Antibody Fv variants against an actinomycete thioredoxin

The target was thioredoxin from Actinomycetes: MRLELYTSAFCGACHAARGAVAEAVGLVPALEASEKDVAFSPDEAEARGIEATPTILLTDDDGTELFRAAGVPTVPQLLTAVARHLPGS

The starting Fv, with VH and VL each numbered sequentially, was: VH: QVQLVQSGAEVKKPGASVKVSCKASGYTSTFSNTNWVRQAPRQGLEWMGMIRTSNGKTRYAQKFKDRVTMTRDTSTSTVYMELSSLRSEDTAVYYCARQNFEPFDPENDLYWGQGTLVTVSS VL: DIVMTQTPLSLSVTPGQPASISCRSSESRYEWLLPGVLYWYLHKPGQPPQLLIYLASERASGVPDRFSGSGSGTDFTLKISRVEAEDVGVYYCMQDVASRWTFGGGTKVEIK

Computed backbone of the complex, before any changes:
């Protein structure tokens, strides 16, 4: 699973979102993170339907979107999303 | 507000099947799951399984895996639970519960239907 | 399969006295995630389950402040600081891990 963070240059909340994603990744083994600036990847942001920054996607190993949120989540909120989408045994 | 309305009470004979519907109205999330929970007389709440309404993917509790089928009709915002090979022990109130995956807005995260009584008697 | 062990099975409480209900998850692989997917419900006959607590400790909208949830790891507690007649029913903890719901066995709360 991966947290994909979409940001922009004029995003006052993006520093806080970046911090929350980093902390969640540090707490969960096998959770990865990536960050994409929508100005540097506009076609990809459009293809994903990114309408605001920050936006956080949770994706599986195949890139399938499991969850998305616009804004700055708390670390517990990110961990709840991860827990709900864990692979079934 | 999301509202879940279930189909009406049913009386079935042992060996038959029942199909209960759960129709959602109001705001809906793209990534919602619909869960089915039952309560037999003098028993606790029992999870039967779930279906993801966006893609139809299901997960079933092991106890029901061979007898339960969940489907959806996205055009009517309706989810169905079918339980086959009914026994008297399947007499229960059956609930649908929709989870919208709104962990950042928990007031809009989870909704319950009104329940459907299924009675299995000879 | 995950098991949620809930104790006690029943409580008979003098009105105005406190009540406490414990819930333990057998899930050991993801114990730091469990508070985020731990719920408390009150179920009364003829009604769907009523959400009381989410995120192990957060009260749902409209739930009186005499209800409180706590816990971490695999051990969780629901407390009612002062039991009232309207609090009668069966209380359940529930855990949602990997889109599988697991309920505790329930605790019936009655007024003496």
């Amino acid at each position: 699973m991966r947290l994909e963070l979409y940001t922009s240059a004029f995003c006052g909340a993006c520093h806080a979102a970046r911090g929350a994603v980093a902390e969640a990744v540090g707490l969960v083994p096998a959770l990865e993170a990536s960050e994409k600036d929508v100005a540097f990847s506009p076609d990809e942001a459009e293809a994903r339907g990114i309408e605001a920054t920050p936006t956080i996607l949770l994706t599986d190993d195949d890139g399938t979107e499991l969850f998305r949120a616009a804004g700055v989540p708390t670390v517990p909120q990110l961990l709840t999303a991860v827990a709900r989408h864990l692979p079934g045994s | 507000q999301v509202q879940l309305v279930q189909s009406g009470a049913e009386v079935k004979k042992p060996g038959a099947s029942v199909k209960v519907s759960c129709k959602a109205s109001g705001y809906t999330s793209t990534f919602s799951n619909t869960n089915w929970v039952r309560q037999a007389p003098r028993q606790g709440l029992e999870w039967m399984g779930m279906i993801r309404t966006s893609n139809g993917k299901t997960r079933y509790a092991q106890k029901f895996k061979d007898r339960v089928t969940m489907t959806r009709d996205t055009s009517t915002s309706t989810v169905y639970m079918e339980l086959s090979s009914l026994r008297s022990e399947d007499t229960a109130v059956y609930y649908c519960a929709r989870q919208n995956f709104e962990p950042f807005d928990p007031e809009n995260d989870l909704y319950w239907g009104q329940g459907t009584l299924v009675t299995v008697s000879s | 399969d995950i098991v949620m062990t809930q104790t006690p099975l029943s409580l008979s409480v003098t009105p105005g006295q406190p009540a406490s209900i414990s819930c333990r998850s057998s899930e050991s692989r993801y114990e730091w995630l469990l508070p985020g997917v731990l719920y408390w419900y009150l179920h009364k006959p003829g009604q769907p389950p009523q959400l009381l607590i989410y995120l192990a400790s957060e009260r749902a909208s409209g739930v009186p402040d005499r209800f409180s949830g706590s816990g971490s790891g695999t051990d969780f507690t629901l407390k009612i600081s002062r039991v009232e007649a309207e609090d009668v029913g069966v209380y359940y903890c529930m855990q949602d891990v990997a889109s599988r719901w697991t309920f505790g066995g329930g605790t019936k709360v009655e007024i003496k």

All structures and binding outcomes described here were computed, and none was measured.

The VL R29L mutant was predicted to perform worse against the target than the starting design, which served as the first template. Arg29, in CDR-L1, had only grazed the target's terminal Ser89, and the leucine mutant could not be placed on the target with confidence. So slight a contact did not explain the loss. Arg29 was kept.

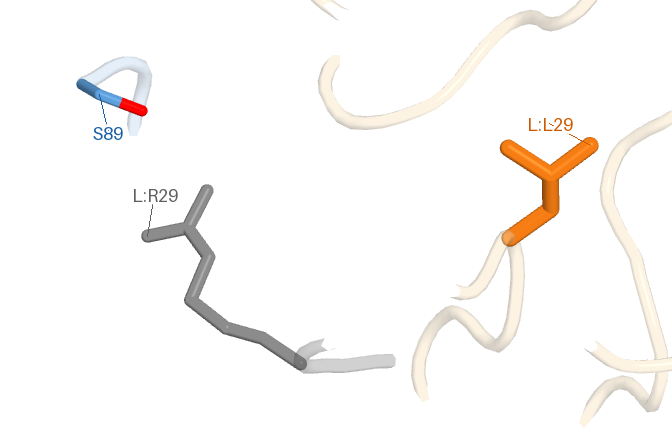
VL R29L laid onto the template's pose near target Ser89, with the old side chain in gray, the new one in orange and the target in blue. Throughout, dashed lines are the polar contacts of just the one model drawn; only those that persist from model to model count as bonds in the text.

Modeling suggested that with VH F101Y the binder retained about the same affinity. Phe101, in CDR-H3, lay against Arg84 and His85 on a target helix. Tyrosine kept the Arg84 contact and traded His85 for target Phe67 and Ala81. The site seemed to accept either aromatic ring, with no net benefit from the hydroxyl, and the template was unchanged.

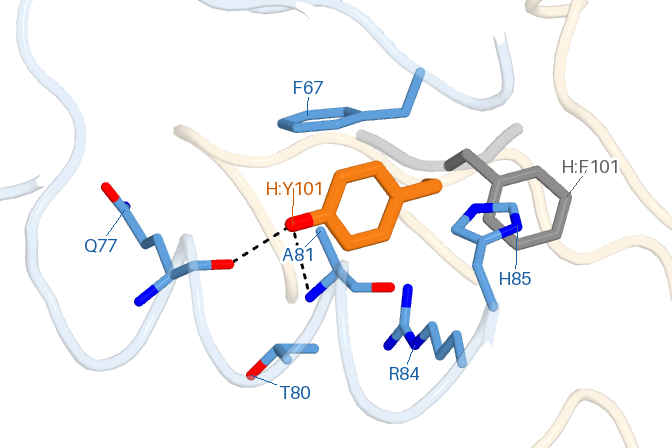
VH F101Y with target Phe67, Ala81, Arg84 and His85.

VL V37M appeared in the model to impair binding. Val37, in CDR-L1, had rested on Thr80 and Ala83 of the target helix, and no reliable complex emerged with methionine. A longer side chain may have lacked room so close to the helix. Valine stayed.

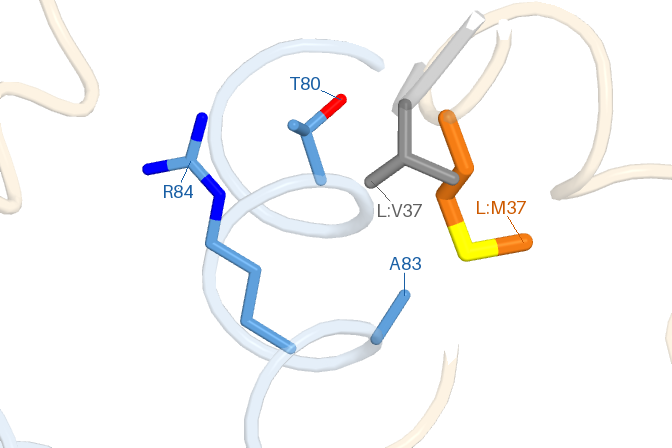
VL V37M with target Thr80, Ala83 and Arg84.

VH F31I was a predicted gain for binding. Phe31, in CDR-H1, had touched only target Glu65, whereas isoleucine also reached Leu66 and Phe67 on the adjoining strand. The smaller, branched side chain probably fitted this hydrophobic stretch better than the rigid ring did. Elsewhere, VH Arg59 gained a hydrogen bond to the backbone of target Leu86, and VL Val37 lost its contact with target Thr80. This mutant became the template.

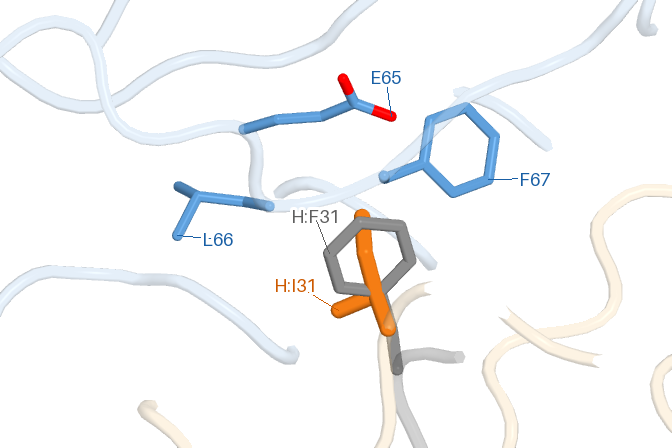
VH F31I with target Glu65, Leu66 and Phe67.

The VH F104R mutant was computed to perform far worse than the template. Phe104, in CDR-H3, had covered the target from Ala69 through Pro73, where a strand runs into a loop. The arginine mutant had no dependable pose. These small, largely nonpolar residues probably suited a flat ring and offered little to compensate for burying a charge. The mutation was dropped.

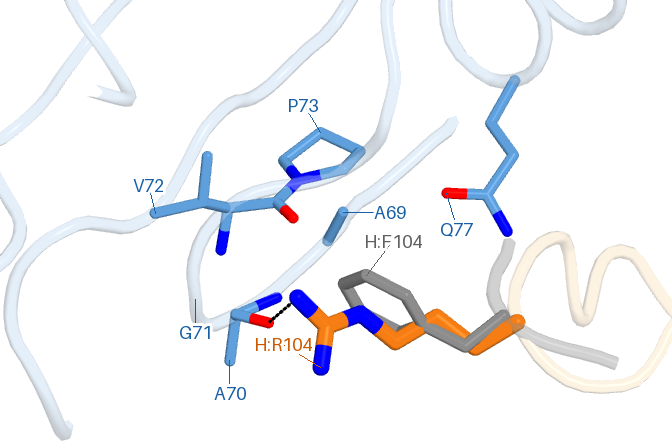
VH F104R with target Ala69 through Pro73 and Gln77.

Modeling suggested that with VH F104N the binder lost much of its affinity. The mutation removed the same ring from target Ala69 through Pro73, and the binding geometry was again uncertain. Asparagine is neutral, so charge alone could not account for both results, and the loss of a broad hydrophobic face was the likelier common cause. Phe104 was retained.

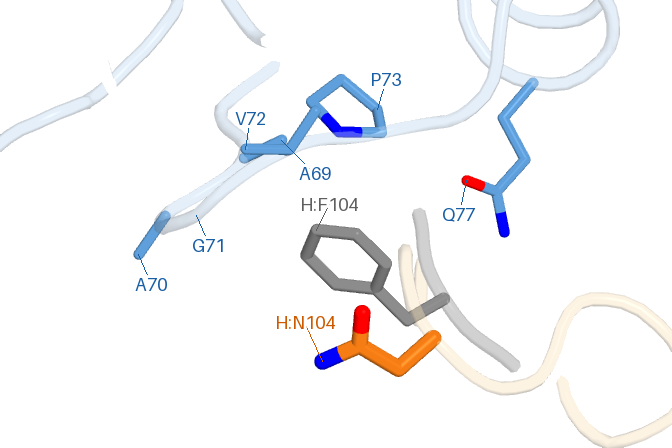
VH F104N with target Ala69 through Pro73 and Gln77.

VH I31M appeared to have little effect on predicted binding. Methionine kept isoleucine's contacts with target Glu65 and Leu66 but not the one with Phe67. This suggested that an aliphatic side chain reaching Leu66 was enough here, and that branching was not essential. The template kept Ile31.

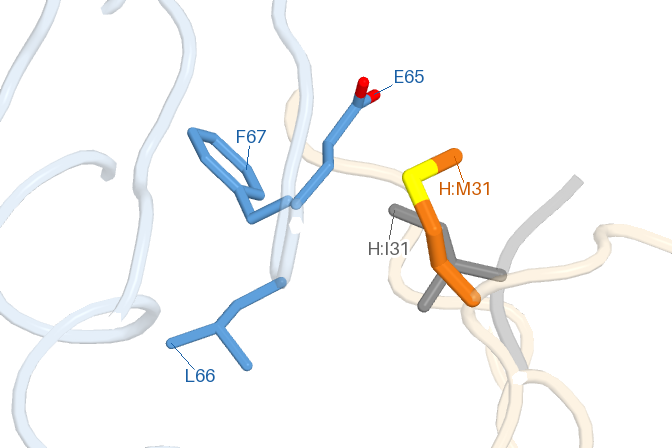
VH I31M with target Glu65, Leu66 and Phe67.

VL D96G was binding-neutral in the model. Asp96, in CDR-L3, had formed a salt bridge with target Arg84, while glycine hardly reached Ala83 or Arg84. VL Leu33 picked up target Val82, and VH Ile31 lost target Glu65. The bridge may have been dispensable because VH Asp109 also paired with that arginine. Asp96 remained in the template.

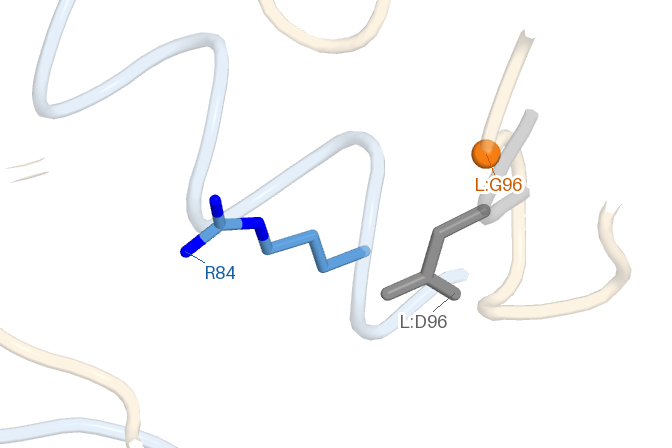
VL D96G beside target Arg84.

The double mutant carrying VH R52V and VL A98L was predicted to perform far worse than the template. Arg52, in CDR-H2, had leaned on target Leu66 and hydrogen-bonded to His85. Ala98, in CDR-L3, had made a main-chain hydrogen bond with target Ala83 and touched Leu86. The mutant could not be positioned reliably. Valine could not have supplied the arginine's hydrogen bond, and leucine may have crowded a close approach of the backbones, but the two effects were not separated. Neither mutation was kept.

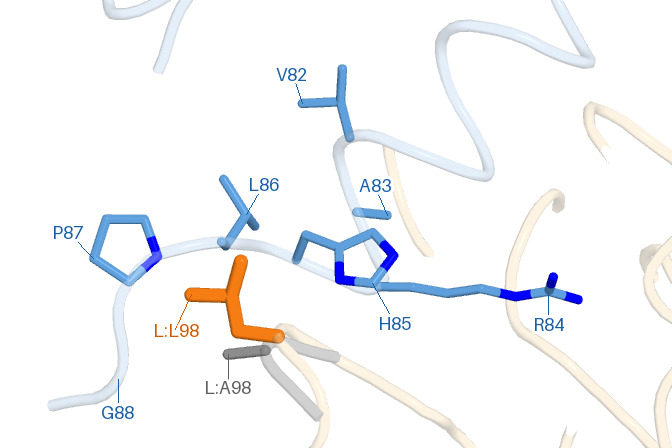
VL A98L laid onto the template's pose, with target Val82 through Gly88.

Modeling suggested that VL L33I cost the binder affinity. Leucine and isoleucine at this CDR-L1 position both sat against Leu79 and Ala83 of the target helix, and VL Val37 even regained target Thr80. The contacts therefore did not explain the result, although branching nearer the backbone may have altered the fit. Leu33 stayed.

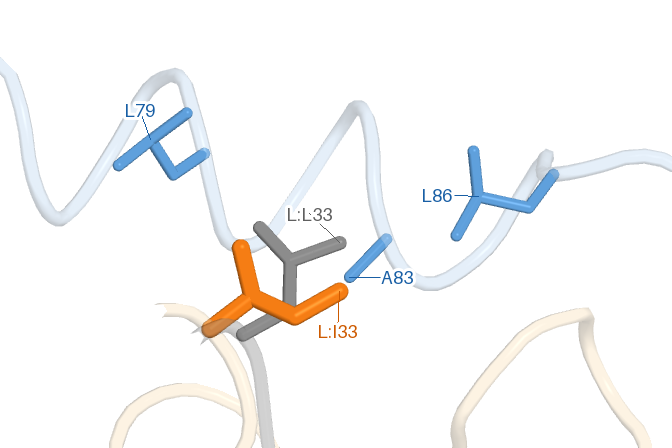
VL L33I with target Leu79, Ala83 and Leu86.

VH I31K appeared to weaken predicted binding. Lysine formed a salt bridge with target Glu65, but it gave up isoleucine's packing along Glu65, Leu66 and Phe67 and brought its positive charge near target Arg68. VL Trp32 also gained a hydrogen bond to the backbone of target Leu27. Lost packing and charge repulsion probably outweighed the new polar contacts, and Ile31 was kept.

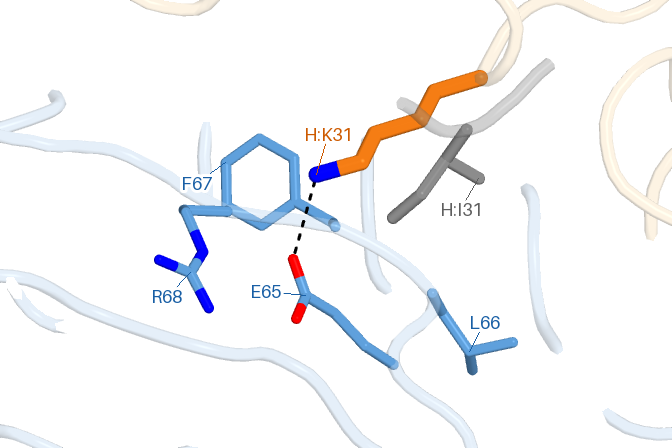
VH I31K with target Glu65, Leu66, Phe67 and Arg68.

VH D109E was computed to be about neutral for binding. Glutamate preserved the salt bridge from this CDR-H3 position to target Arg84, and VL Val37 gained a contact with the same arginine. The pairing apparently had enough play to absorb an extra methylene group. The template retained Asp109.

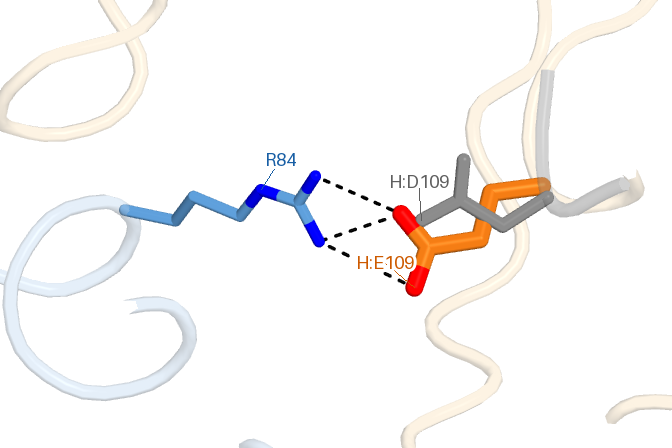
VH D109E beside target Arg84.

The VH P103G mutant was predicted to perform far better than the template. Pro103, in CDR-H3, had rested on Phe67 and Ala69 of the target strand. Glycine instead made a main-chain hydrogen bond with target Arg68, and VH Phe101 gained its own main-chain bond to Arg68 along with packing against target Phe67. VH Ile31 also reached Arg68.

Proline has no amide hydrogen and restricts the backbone, so replacing it probably let the loop settle along the strand and pair with it. The gain came despite VH Phe104 losing target Val72 and VL Tyr39 losing its hydrogen bond to target Arg84. This mutant, carrying both VH F31I and P103G, became the template.

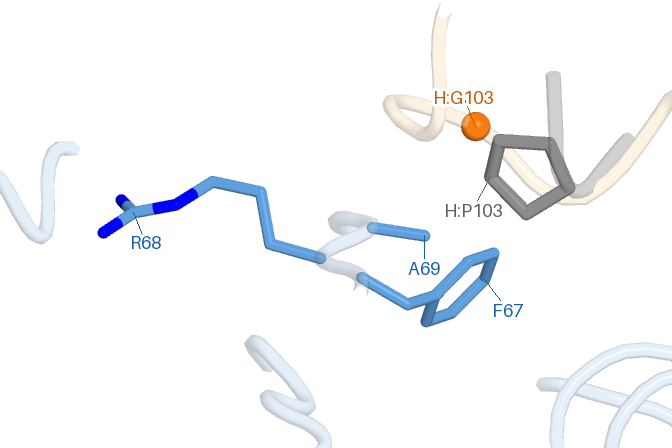
VH P103G with target Phe67, Arg68 and Ala69.

Modeling suggested that with VH F104S the binder lost affinity. In the new template, Phe104 lay against target Phe67, Ala69, Pro73 and Gln77. Serine kept only the Pro73 packing and made a hydrogen bond to Gln77 through its backbone. Around it, VH Pro106 met target Phe67, while target Arg84 gained a salt bridge from VH Glu107 and recovered its hydrogen bond with VL Tyr39. These additions apparently did not make up for the ring, and Phe104 stayed.

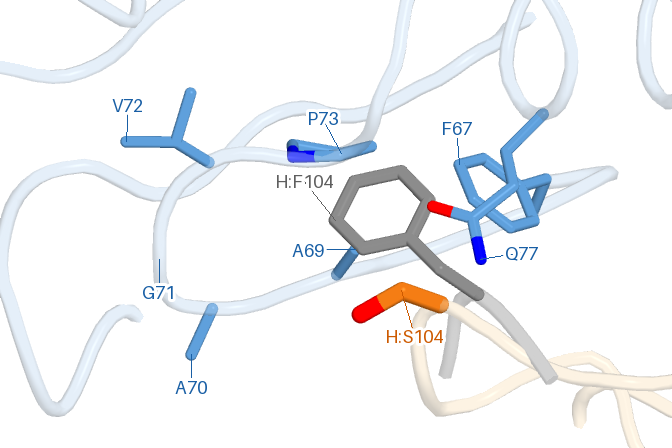
VH F104S with target Phe67, Ala69, Pro73 and Gln77.

Together, VH Q99L and VH F104P appeared in the model to impair binding severely. Gln99, in CDR-H3, had scarcely met target Arg84, and leucine packed against it. Pro104, like serine before it, touched target Pro73 and made a backbone hydrogen bond to Gln77 but lost Phe67 and Ala69. VL Tyr39 again bonded to target Arg84. The missing ring was a plausible contributor given the other mutants at position 104, but Q99L was never tested alone and its share was unknown. Both mutations were dropped.

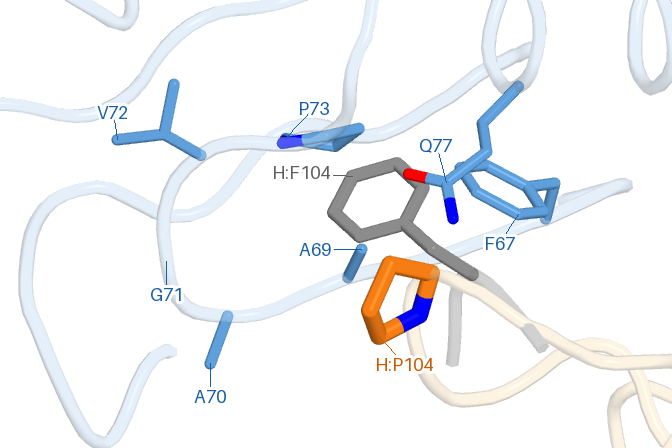
VH F104P with target Phe67, Ala69, Pro73 and Gln77.

VH F101S was a predicted loss for binding. Serine preserved the contact with target Phe67 and the main-chain bond with Arg68, but it replaced the ring's packing on target Arg84 and His85 with a hydrogen bond to His85. Since tyrosine had been tolerated earlier, the position seemed to need a large side chain that could span the strand and the helix. Phe101 was kept.

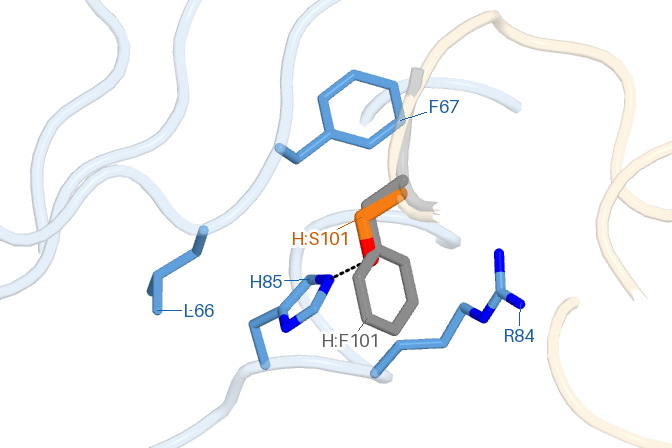
VH F101S with target Leu66, Phe67, Arg84 and His85.

The double mutant carrying VL G36L and VL V97L was computed to perform better than the template. Gly36, in CDR-L1, had offered a backbone hydrogen bond to target Thr80, and leucine instead packed against Leu79 and Thr80. Val97, in CDR-L3, had only brushed target Ala83, Arg84 and Leu86, whereas leucine settled on Ala83. More nonpolar cover on the helix was the likely benefit, though neither mutation could be credited separately. Both were carried forward.

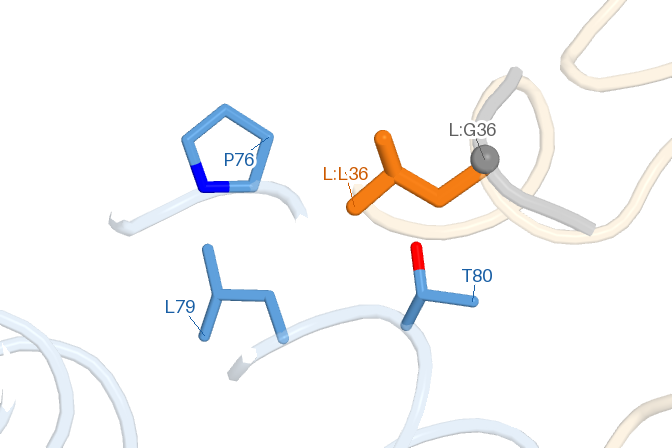
VL G36L with target Pro76, Leu79 and Thr80.

That last mutant was the best design overall, combining VH F31I and P103G with VL G36L and V97L. It was predicted to bind far better than the starting Fv, and its interface was modeled with confidence.

Its sequence was: VH: QVQLVQSGAEVKKPGASVKVSCKASGYTSTISNTNWVRQAPRQGLEWMGMIRTSNGKTRYAQKFKDRVTMTRDTSTSTVYMELSSLRSEDTAVYYCARQNFEGFDPENDLYWGQGTLVTVSS VL: DIVMTQTPLSLSVTPGQPASISCRSSESRYEWLLPLVLYWYLHKPGQPPQLLIYLASERASGVPDRFSGSGSGTDFTLKISRVEAEDVGVYYCMQDLASRWTFGGGTKVEIK

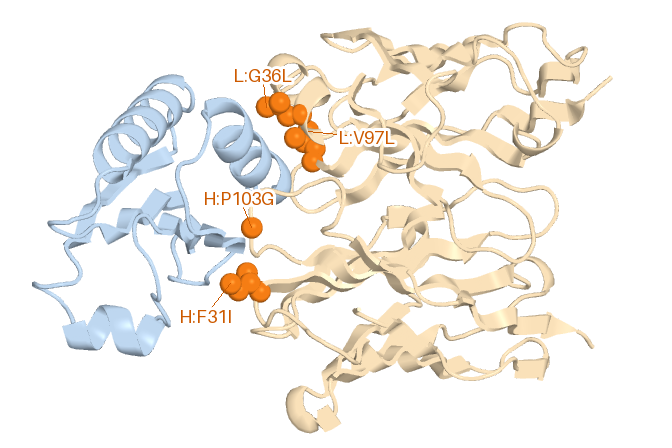
The whole final complex, with the target in pale blue, the binder in pale orange and the side chains that differ from the start as orange spheres.

Overall, the predictions favored a binder that held both the target strand from Leu66 to Ala70 and the target helix from Pro76 to His85. Along the strand, they favored a CDR-H3 backbone free to hydrogen-bond with target Arg68, with glycine rather than proline at VH 103. On either side of it they favored aromatic rings: phenylalanine at VH 104 against target Phe67, Ala69, Pro73, Gln77 and Leu78, and phenylalanine at VH 101 between strand and helix, where tyrosine did about as well on the starting design. VH 31 was best served by an aliphatic residue, either isoleucine or methionine.

On the helix, the predictions favored nonpolar cover of target Leu79, Thr80 and Ala83, supplied by VL Leu33 and by VL Leu36 and Leu97 as a pair, with a compact valine at VL 37. Target Arg84 paired with VH Asp109, where glutamate also served, and with VL Asp96, whose side chain could be spared. The final model also included main-chain bonds from VL Ala98 and Ser99 to target Ala83 and Arg84, packing by VL Tyr30 and Trp32, and a salt bridge from VH Lys57 to target Asp62, though none of these was tested by itself.

The predictions argued against small or polar replacements for the rings at VH 101 and 104, lysine at VH 31 near target Arg68, methionine at VL 37, and the pairing of VH R52V with VL A98L. They also disfavored VL R29L and L33I, for reasons the contacts left open. At VH 31, 101 and 104, a new hydrogen bond or salt bridge did not repay the predicted cost of giving up hydrophobic packing.